Substitutions in a minibinder modelled against an OmpA family protein

The starting design, a 64-residue minibinder, sat with its first strand paired to a strand of its target, an OmpA family protein from Burkholderiaceae, and the rest of its sheet against a neighbouring helix. Every structure and binding outcome described here was computed, not measured.

Target sequence: MVIKIEMREKMKSCILLAAFSTFSIFSSQSLAECKGSQNMPGEQISLPFKKNEKSLSPEDAKRLKDWADSMNGKYPIQQWLSIGAYAQPNEYMPDTLSISRGVSIAKLALDDGLVKAPIEIKSHVGSIGNPGSYDDESRSVTLQLSPGCPDNCCDGK

Starting binder sequence: MSASSWYSESLESDAGRRRMFFFRPGGLLVFEKTPDGWDEVTDPSDLSDEDRALIRERQAELAR

Co-folded model of the target and the binder:
């Protein structure tokens, strides 16, 4: 193999092509500085409760399960999961009830596989909608998932 | 209303045991992953030294 001197000239040509490929260095500079958003738009689901109850109906537990499966299928990177739990002032021990709803939903979310992000639970007593109006939407838990992107940079324009 | 928020933190032991902690000022919830889902850990004797160290650190941070 000592006579393969012609390989040196072919290797020089390959090196020149490699040097031309390094001209895309400005692309790596764009990757080092995020030009897009650091977060994707969030997604949410709202789950209703009957008066004085802290457990979901079987149908709404299924809705949560399906939503959780969808979130995990769509978003491999998740930044946080926010749980907002509500009770009406006219419910029994509404401060405690709102907390209990939030904790019950957090446990179901864990069981359903929402374990990729830190969870925040906030509890509230009061109306979601018009002031002084207490309807079924004011007896609820809302989950909001905030997805993320690789390298904390979402360039989805 | 000052203590309305819980924040979670997970811990996995060397034996692969997974726990999820929820912290708020003056409040603590602990769940453990089992084959059937997540169960609340209510007996203090079930807390490891590693669990107790995490709890102590986070409760101190929340007390500031």
């Amino acid at each position: 193999m000592v006579i393969k001197i012609e390989m040196r000239e072919k290797m020089k040509s390959c090196i020149l092509l490699a040097a031309f490929s390094t001209f895309s260095i400005f692309s790596s500079q764009s990757l080092a500085e995020c030009k897009g958003s650091q977060n994707m738009p969030g997604e949410q689901i709202s789950l209703p409760f009957k008066k004085n109850e802290k457990s979901l109906s079987p149908e709404d537990a299924k809705r949560l399960k399906d939503w959780a499966d969808s979130m995990n299928g769509k978003y491999p990177i998740q930044q946080w999961l926010s749980i907002g739990a509500y009770a009406q002032p006219n419910e029994y021990m509404p401060d405690t009830l709102s907390i209990s709803r939030g904790v019950s939903i957090a446990k179901l979310a864990l069981d359903d596989g929402l374990v990729k992000a830190p969870i925040e639970i906030k509890s509230h007593v009061g109306s979601i909608g018009n002031p002084g109006s207490y309807d079924d939407e004011s007896r609820s838990v809302t989950l909001q998932l905030s997805p993320g992107c690789p390298d904390n940079c979402c360039d989805g324009k | 209303m000052s203590a309305s928020s819980w924040y979670s933190e997970s811990l996995e032991s060397d034996a692969g045991r997974r726990r999820m902690f929820f912290f708020r000022p003056g409040g603590l919830l602990v769940f453990e992953k089992t084959p059937d889902g997540w169960d609340e850990v209510t007996d203090p004797s079930d807390l490891s030294d590693e669990d107790r160290a995490l709890i102590r650190e986070r409760q101190a941070e929340l007390a500031r």

Binder Trp6 and Ser8 made backbone hydrogen bonds to target Ile121 and Ile119, while binder Tyr7 hydrogen-bonded to target Glu120. Binder Phe22 lay among target Ala106, Leu110, Ile119 and Ile121. Along the helix, binder Leu29 met target Val103, and binder Met20, Phe31 and Trp38 converged on target Leu110. Each mutant carried substitutions in the binder and was compared with the baseline, the best design up to that point.

Phe31→His + Gly37→Phe was predicted to diminish binding greatly. Phe31 had rested against target Lys107 and Leu110, and Gly37 had grazed target Asp111, but the mutant could not be placed reliably. A more polar ring may have suited the leucine poorly, or replacing glycine may have strained the sheet.

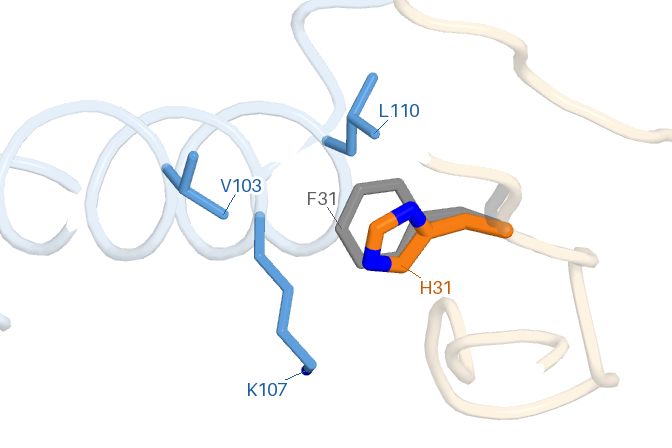
Phe31→His overlaid on the baseline pose, with the old side chain gray, the new one orange, and target Val103, Lys107 and Leu110 blue. The close-ups each come from a single predicted structure, whose polar contacts are dashed; the text goes by what most predictions agree on, which may be fewer bonds.

With Trp6→Arg + Phe22→Lys + Leu29→Ser, predicted affinity fell sharply, and no dependable complex emerged. All three original side chains had covered nonpolar target surface, including Ile121, Leu110 and Val103. Two charges and a small hydroxyl group were probably poor partners for it.

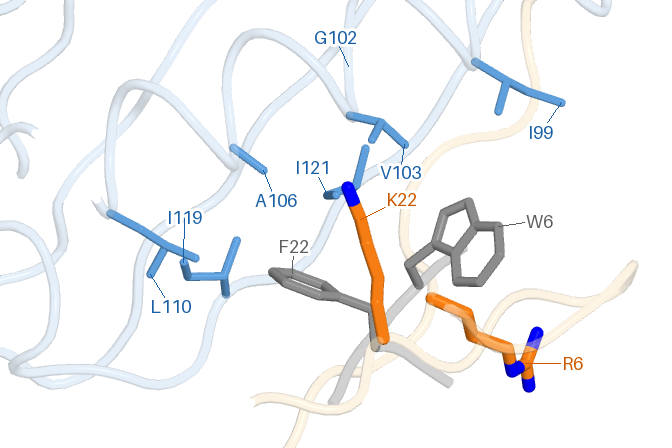
Trp6→Arg and Phe22→Lys overlaid on the baseline pose near target Ala106, Leu110 and Ile121.

Ser5→Glu + Arg18→Lys + Phe22→Met also caused a large fall in predicted affinity, leaving the binder's position uncertain. Ser5 and Arg18 had made only glancing contacts, whereas Phe22 had bridged the target's helix and strand. Flexible methionine may have filled that space less well, although the new Glu5 could also have been repelled by target Glu120.

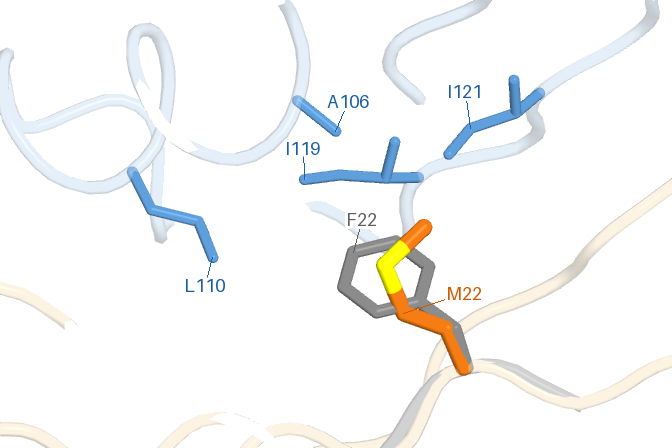
Phe22→Met overlaid on the baseline pose among target Ala106, Leu110, Ile119 and Ile121.

The mutant Ser5→Val + Trp6→Arg + Tyr7→Phe was predicted to bind far more weakly and gave no trustworthy pose. It removed both the indole that had covered target Ile121 and the hydroxyl that presumably bonded to target Glu120. Either loss might have loosened the strand pairing.

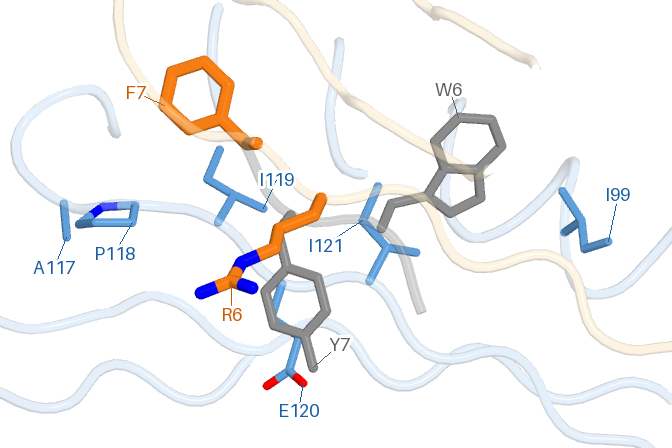
Trp6→Arg and Tyr7→Phe overlaid on the baseline pose beside target Glu120 and Ile121.

Predicted affinity dropped steeply for Ser8→Phe + Phe22→Lys + Trp38→Tyr. Ser8 had hydrogen-bonded to the backbone of target Ile119, and Trp38 to that of target Leu110. The new placement was unresolved, but phenylalanine lacks serine's hydroxyl, tyrosine holds its donor differently from tryptophan, and lysine again brought charge to a nonpolar site.

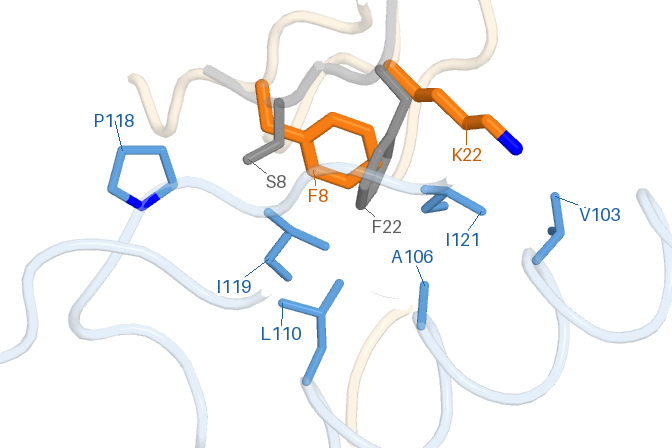
Ser8→Phe and Phe22→Lys overlaid on the baseline pose near target Leu110, Ile119 and Ile121.

Phe31→Ile + Gly37→Thr was predicted to diminish binding severely. Ile31 still reached target Lys107 but not Leu110, and Thr37 only brushed target Asp111. The binder shifted: Phe22 left target Leu110, and Trp38 lost its hydrogen bonds to target Leu110 and Asp111. New contacts, including a salt bridge from binder Lys33 to target Asp111, apparently could not compensate for uncovering the leucine.

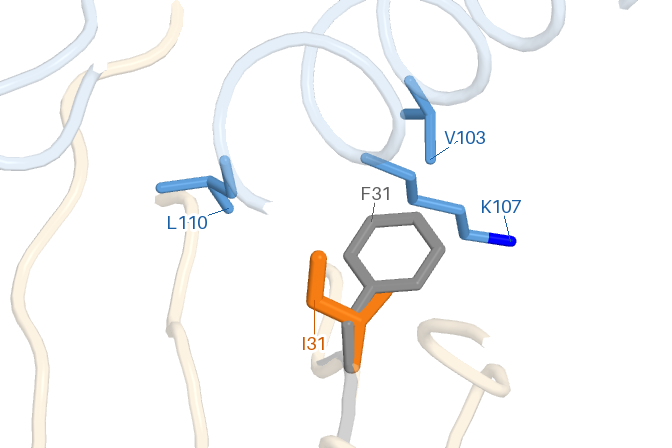
Phe31→Ile near target Val103, Lys107 and Leu110, with the old binder overlaid on the new pose.

For Trp6→Val + Tyr7→Glu + Leu29→Glu, predicted affinity fell a long way, and the docking was unreliable. An acid replaced the partner of target Glu120, inviting repulsion, and another replaced the leucine against nonpolar target Val103. Valine also offered target Ile121 less surface than tryptophan had.

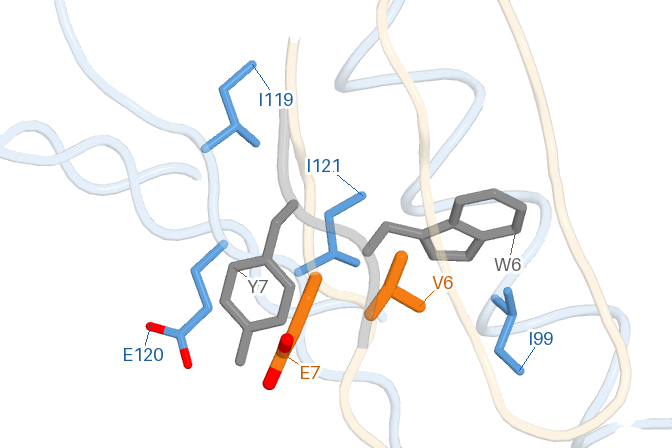
Trp6→Val and Tyr7→Glu beside target Ile119, Glu120 and Ile121.

Phe22→Tyr + Phe31→Tyr + Trp38→Asp was predicted to diminish binding heavily, with no credible arrangement of the two chains. All three original rings had touched target Leu110. Aspartate removed the largest and put negative charge near target Asp111, while the hydroxyl of Tyr22 may have been costly to bury.

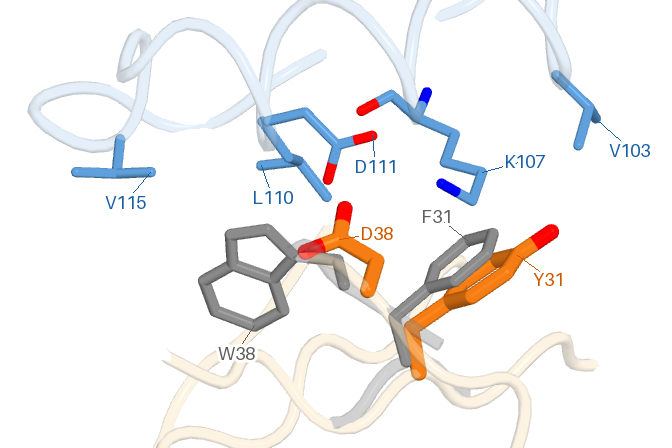
Trp38→Asp and Phe31→Tyr overlaid on the baseline pose near target Leu110, Asp111 and Val115.

Ala3→Leu + Trp6→Asp + Ile55→Val lowered predicted affinity plainly, though less drastically. Binder positions 3 and 55 had no stable target contact before or after. Asp6 only skimmed target Ile121, without the former backbone hydrogen bonding, and in the shifted pose binder Ser8 lost its hold on target Ile119. This suggested that the tryptophan helped keep the strands aligned.

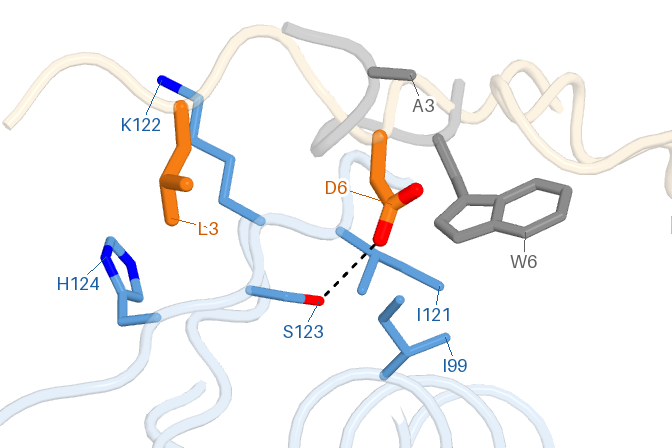
Trp6→Asp and Ala3→Leu near target Ile99, Ile121 and His124.

Ser5→Ala + Met20→Phe + Ser45→Ala left predicted affinity essentially unchanged. Phe20 kept methionine's contact with target Leu110 and added target Val115 and Ile119, while Ala5 remained marginal and position 45 stayed off the interface. The extra nonpolar contact brought no evident benefit, and the starting design remained the baseline.

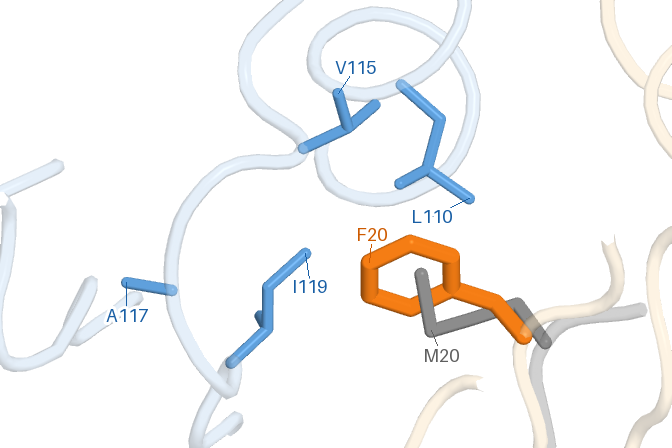
Met20→Phe beside target Leu110, Val115 and Ile119.

A large fall in predicted affinity followed Phe22→Ala + Leu29→Tyr + Phe31→Leu, which could not be docked with confidence. The new side chains were still largely nonpolar, so shape probably mattered: alanine would leave a gap between target helix and strand, leucine would offer target Leu110 less cover, and tyrosine might crowd target Val103.

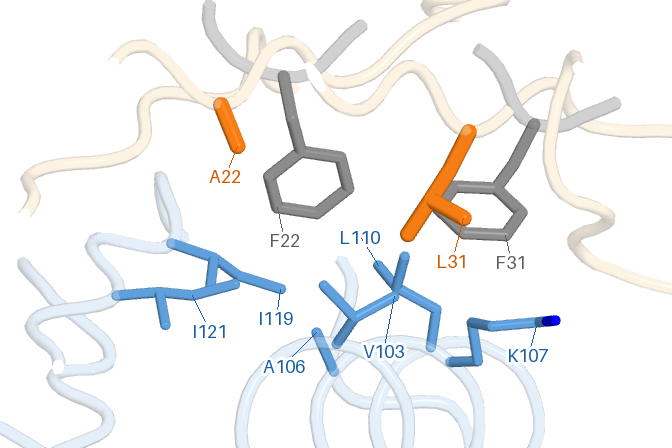
Phe31→Leu and Phe22→Ala overlaid near target Ala106, Lys107, Leu110 and Ile121.

Trp6→Val + Asp39→Glu was predicted to diminish binding markedly, and its pose was indeterminate. Since Asp39 had no lasting target contact and changed conservatively, removing the indole from target Ile121 was the likelier cause. The contacts did not explain why this mutant fared worse than the one containing Asp6.

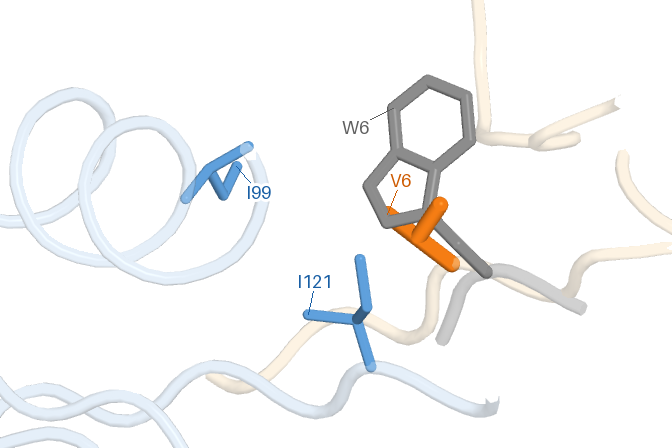
Trp6→Val beside target Ile99 and Ile121.

Ala3→Ser + Met20→Tyr + Leu47→Phe was predicted to boost binding and became the baseline. Tyr20 touched the same target residues as Phe20 had, but also hydrogen-bonded to the backbone of target Val115 and Ala117. Ser3 gained contact with target His124, while Phe47 stayed clear of the target. The tyrosine hydroxyl offered a plausible explanation, though no mutant isolated it.

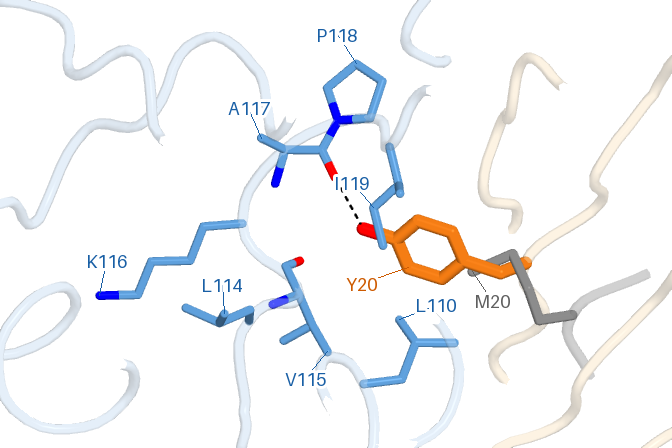
Met20→Tyr beside target Leu110, Val115, Ala117 and Ile119.

On this new baseline, Arg18→Leu + Leu29→His made predicted affinity fall sharply. Arg18 had by now been hydrogen-bonding to the backbone of target Val115; Leu18 made no persistent contact, and binder Tyr20 also lost its packing against that valine. His29 still met target Val103, but with a more polar surface. Either change could have outweighed a new contact between binder Trp6 and target Ile99.

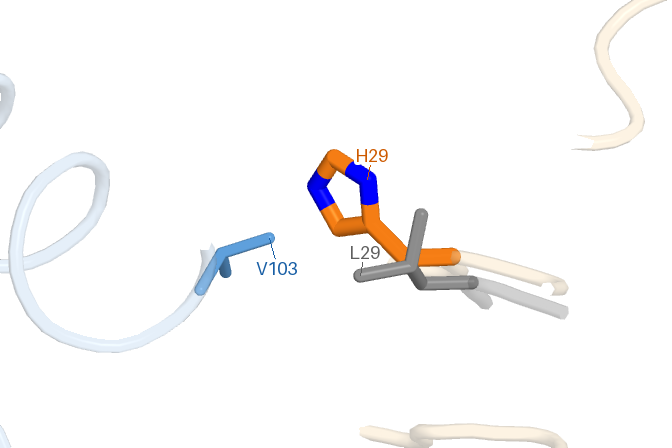
Leu29→His against target Val103.

Predicted affinity rose with Ser3→Leu + Tyr20→Gln, and both substitutions were carried forward. Leu3 kept the contact with target His124, and binder Ser4 gained one with target Ile99. Gln20, however, touched only target Leu110, giving up tyrosine's hydrogen bonds, and binder Ser2 and Arg18 lost hydrogen bonds too. The contacts did not account for the improvement.

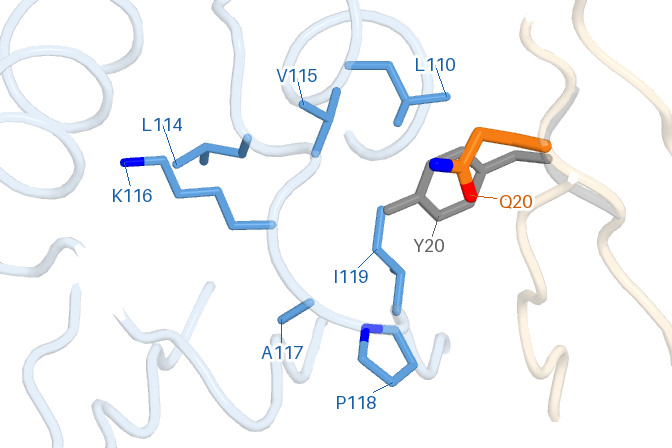
Tyr20→Gln near target Leu110, Val115, Ala117 and Ile119.

Leu3→Ser + Arg24→Ala made little difference to predicted affinity, so the baseline stood. Serine still lay against target His124, Ala24 lost arginine's faint contact with target Ile99, and binder Ser4 gained a backbone hydrogen bond to target Ser123. Unless the effects cancelled, neither Leu3 nor Arg24 was essential.

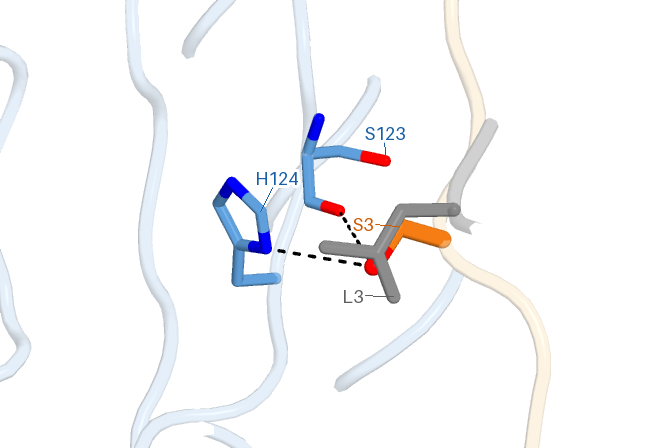
Leu3→Ser beside target Ser123 and His124.

With Gln20→Trp + Phe31→Tyr, predicted affinity stayed about level, and neither substitution was kept. Trp20 reached beyond target Leu110 to Val115, Ala117 and Ile119, and binder Arg18 regained its hydrogen bond, but binder Tyr7 lost its bond to target Glu120. Tyr31 preserved phenylalanine's contacts with target Lys107 and Leu110, suggesting that the earlier Tyr31 mutant had suffered mainly from its other substitutions.

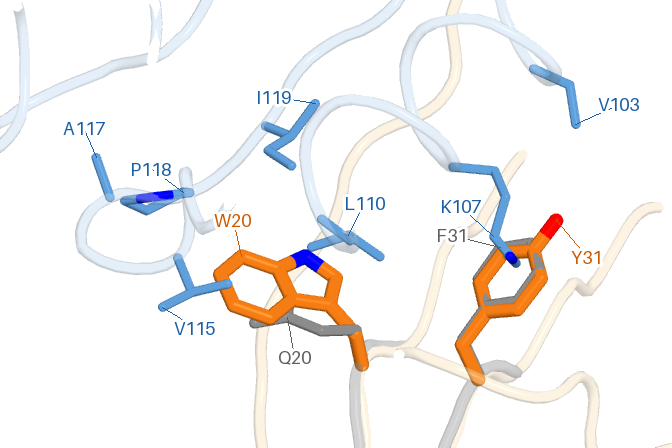
Gln20→Trp and Phe31→Tyr near target Lys107, Leu110, Val115 and Ile119.

The best design overall differed from the start by Ala3→Leu + Met20→Gln + Leu47→Phe. It was predicted to bind far better, through a confidently modelled interface.

Final binder sequence: MSLSSWYSESLESDAGRRRQFFFRPGGLLVFEKTPDGWDEVTDPSDFSDEDRALIRERQAELAR

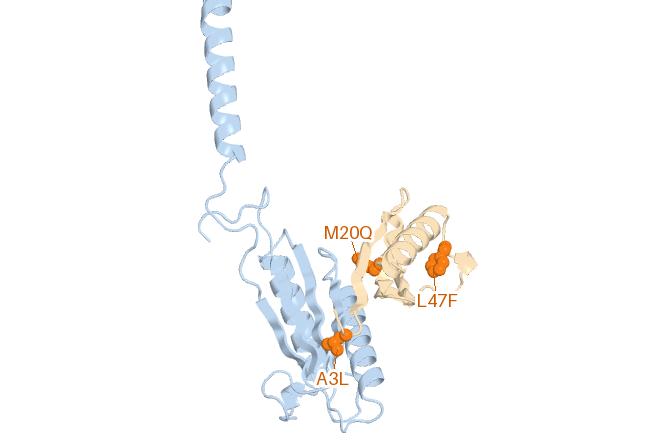
The final complex, with the target pale blue, the binder pale orange and the substituted side chains as orange spheres.

The predictions favored a binder that paired a strand with target Ile119 to Ser123 and covered the adjoining nonpolar surface around target Leu110. On the binder, this meant tryptophan at position 6 against target Ile121, tyrosine at 7 beside target Glu120, and serine at 8 bonding to target Ile119. The sheet was best served by phenylalanine at 22 between the target's helix and strand, leucine at 29 on target Val103, phenylalanine or tyrosine at 31, and tryptophan at 38 against target Leu110 and Val115. Because substitutions always came in groups, each preference remained an inference.

Binder positions 3 and 20 were more permissive, and added bulk at 20 did not reliably raise predicted affinity. The predictions argued against shrinking the central aromatic side chains, placing charges on the target's nonpolar surface, setting acids beside target Glu120 or Asp111, and, more tentatively, replacing binder Gly37.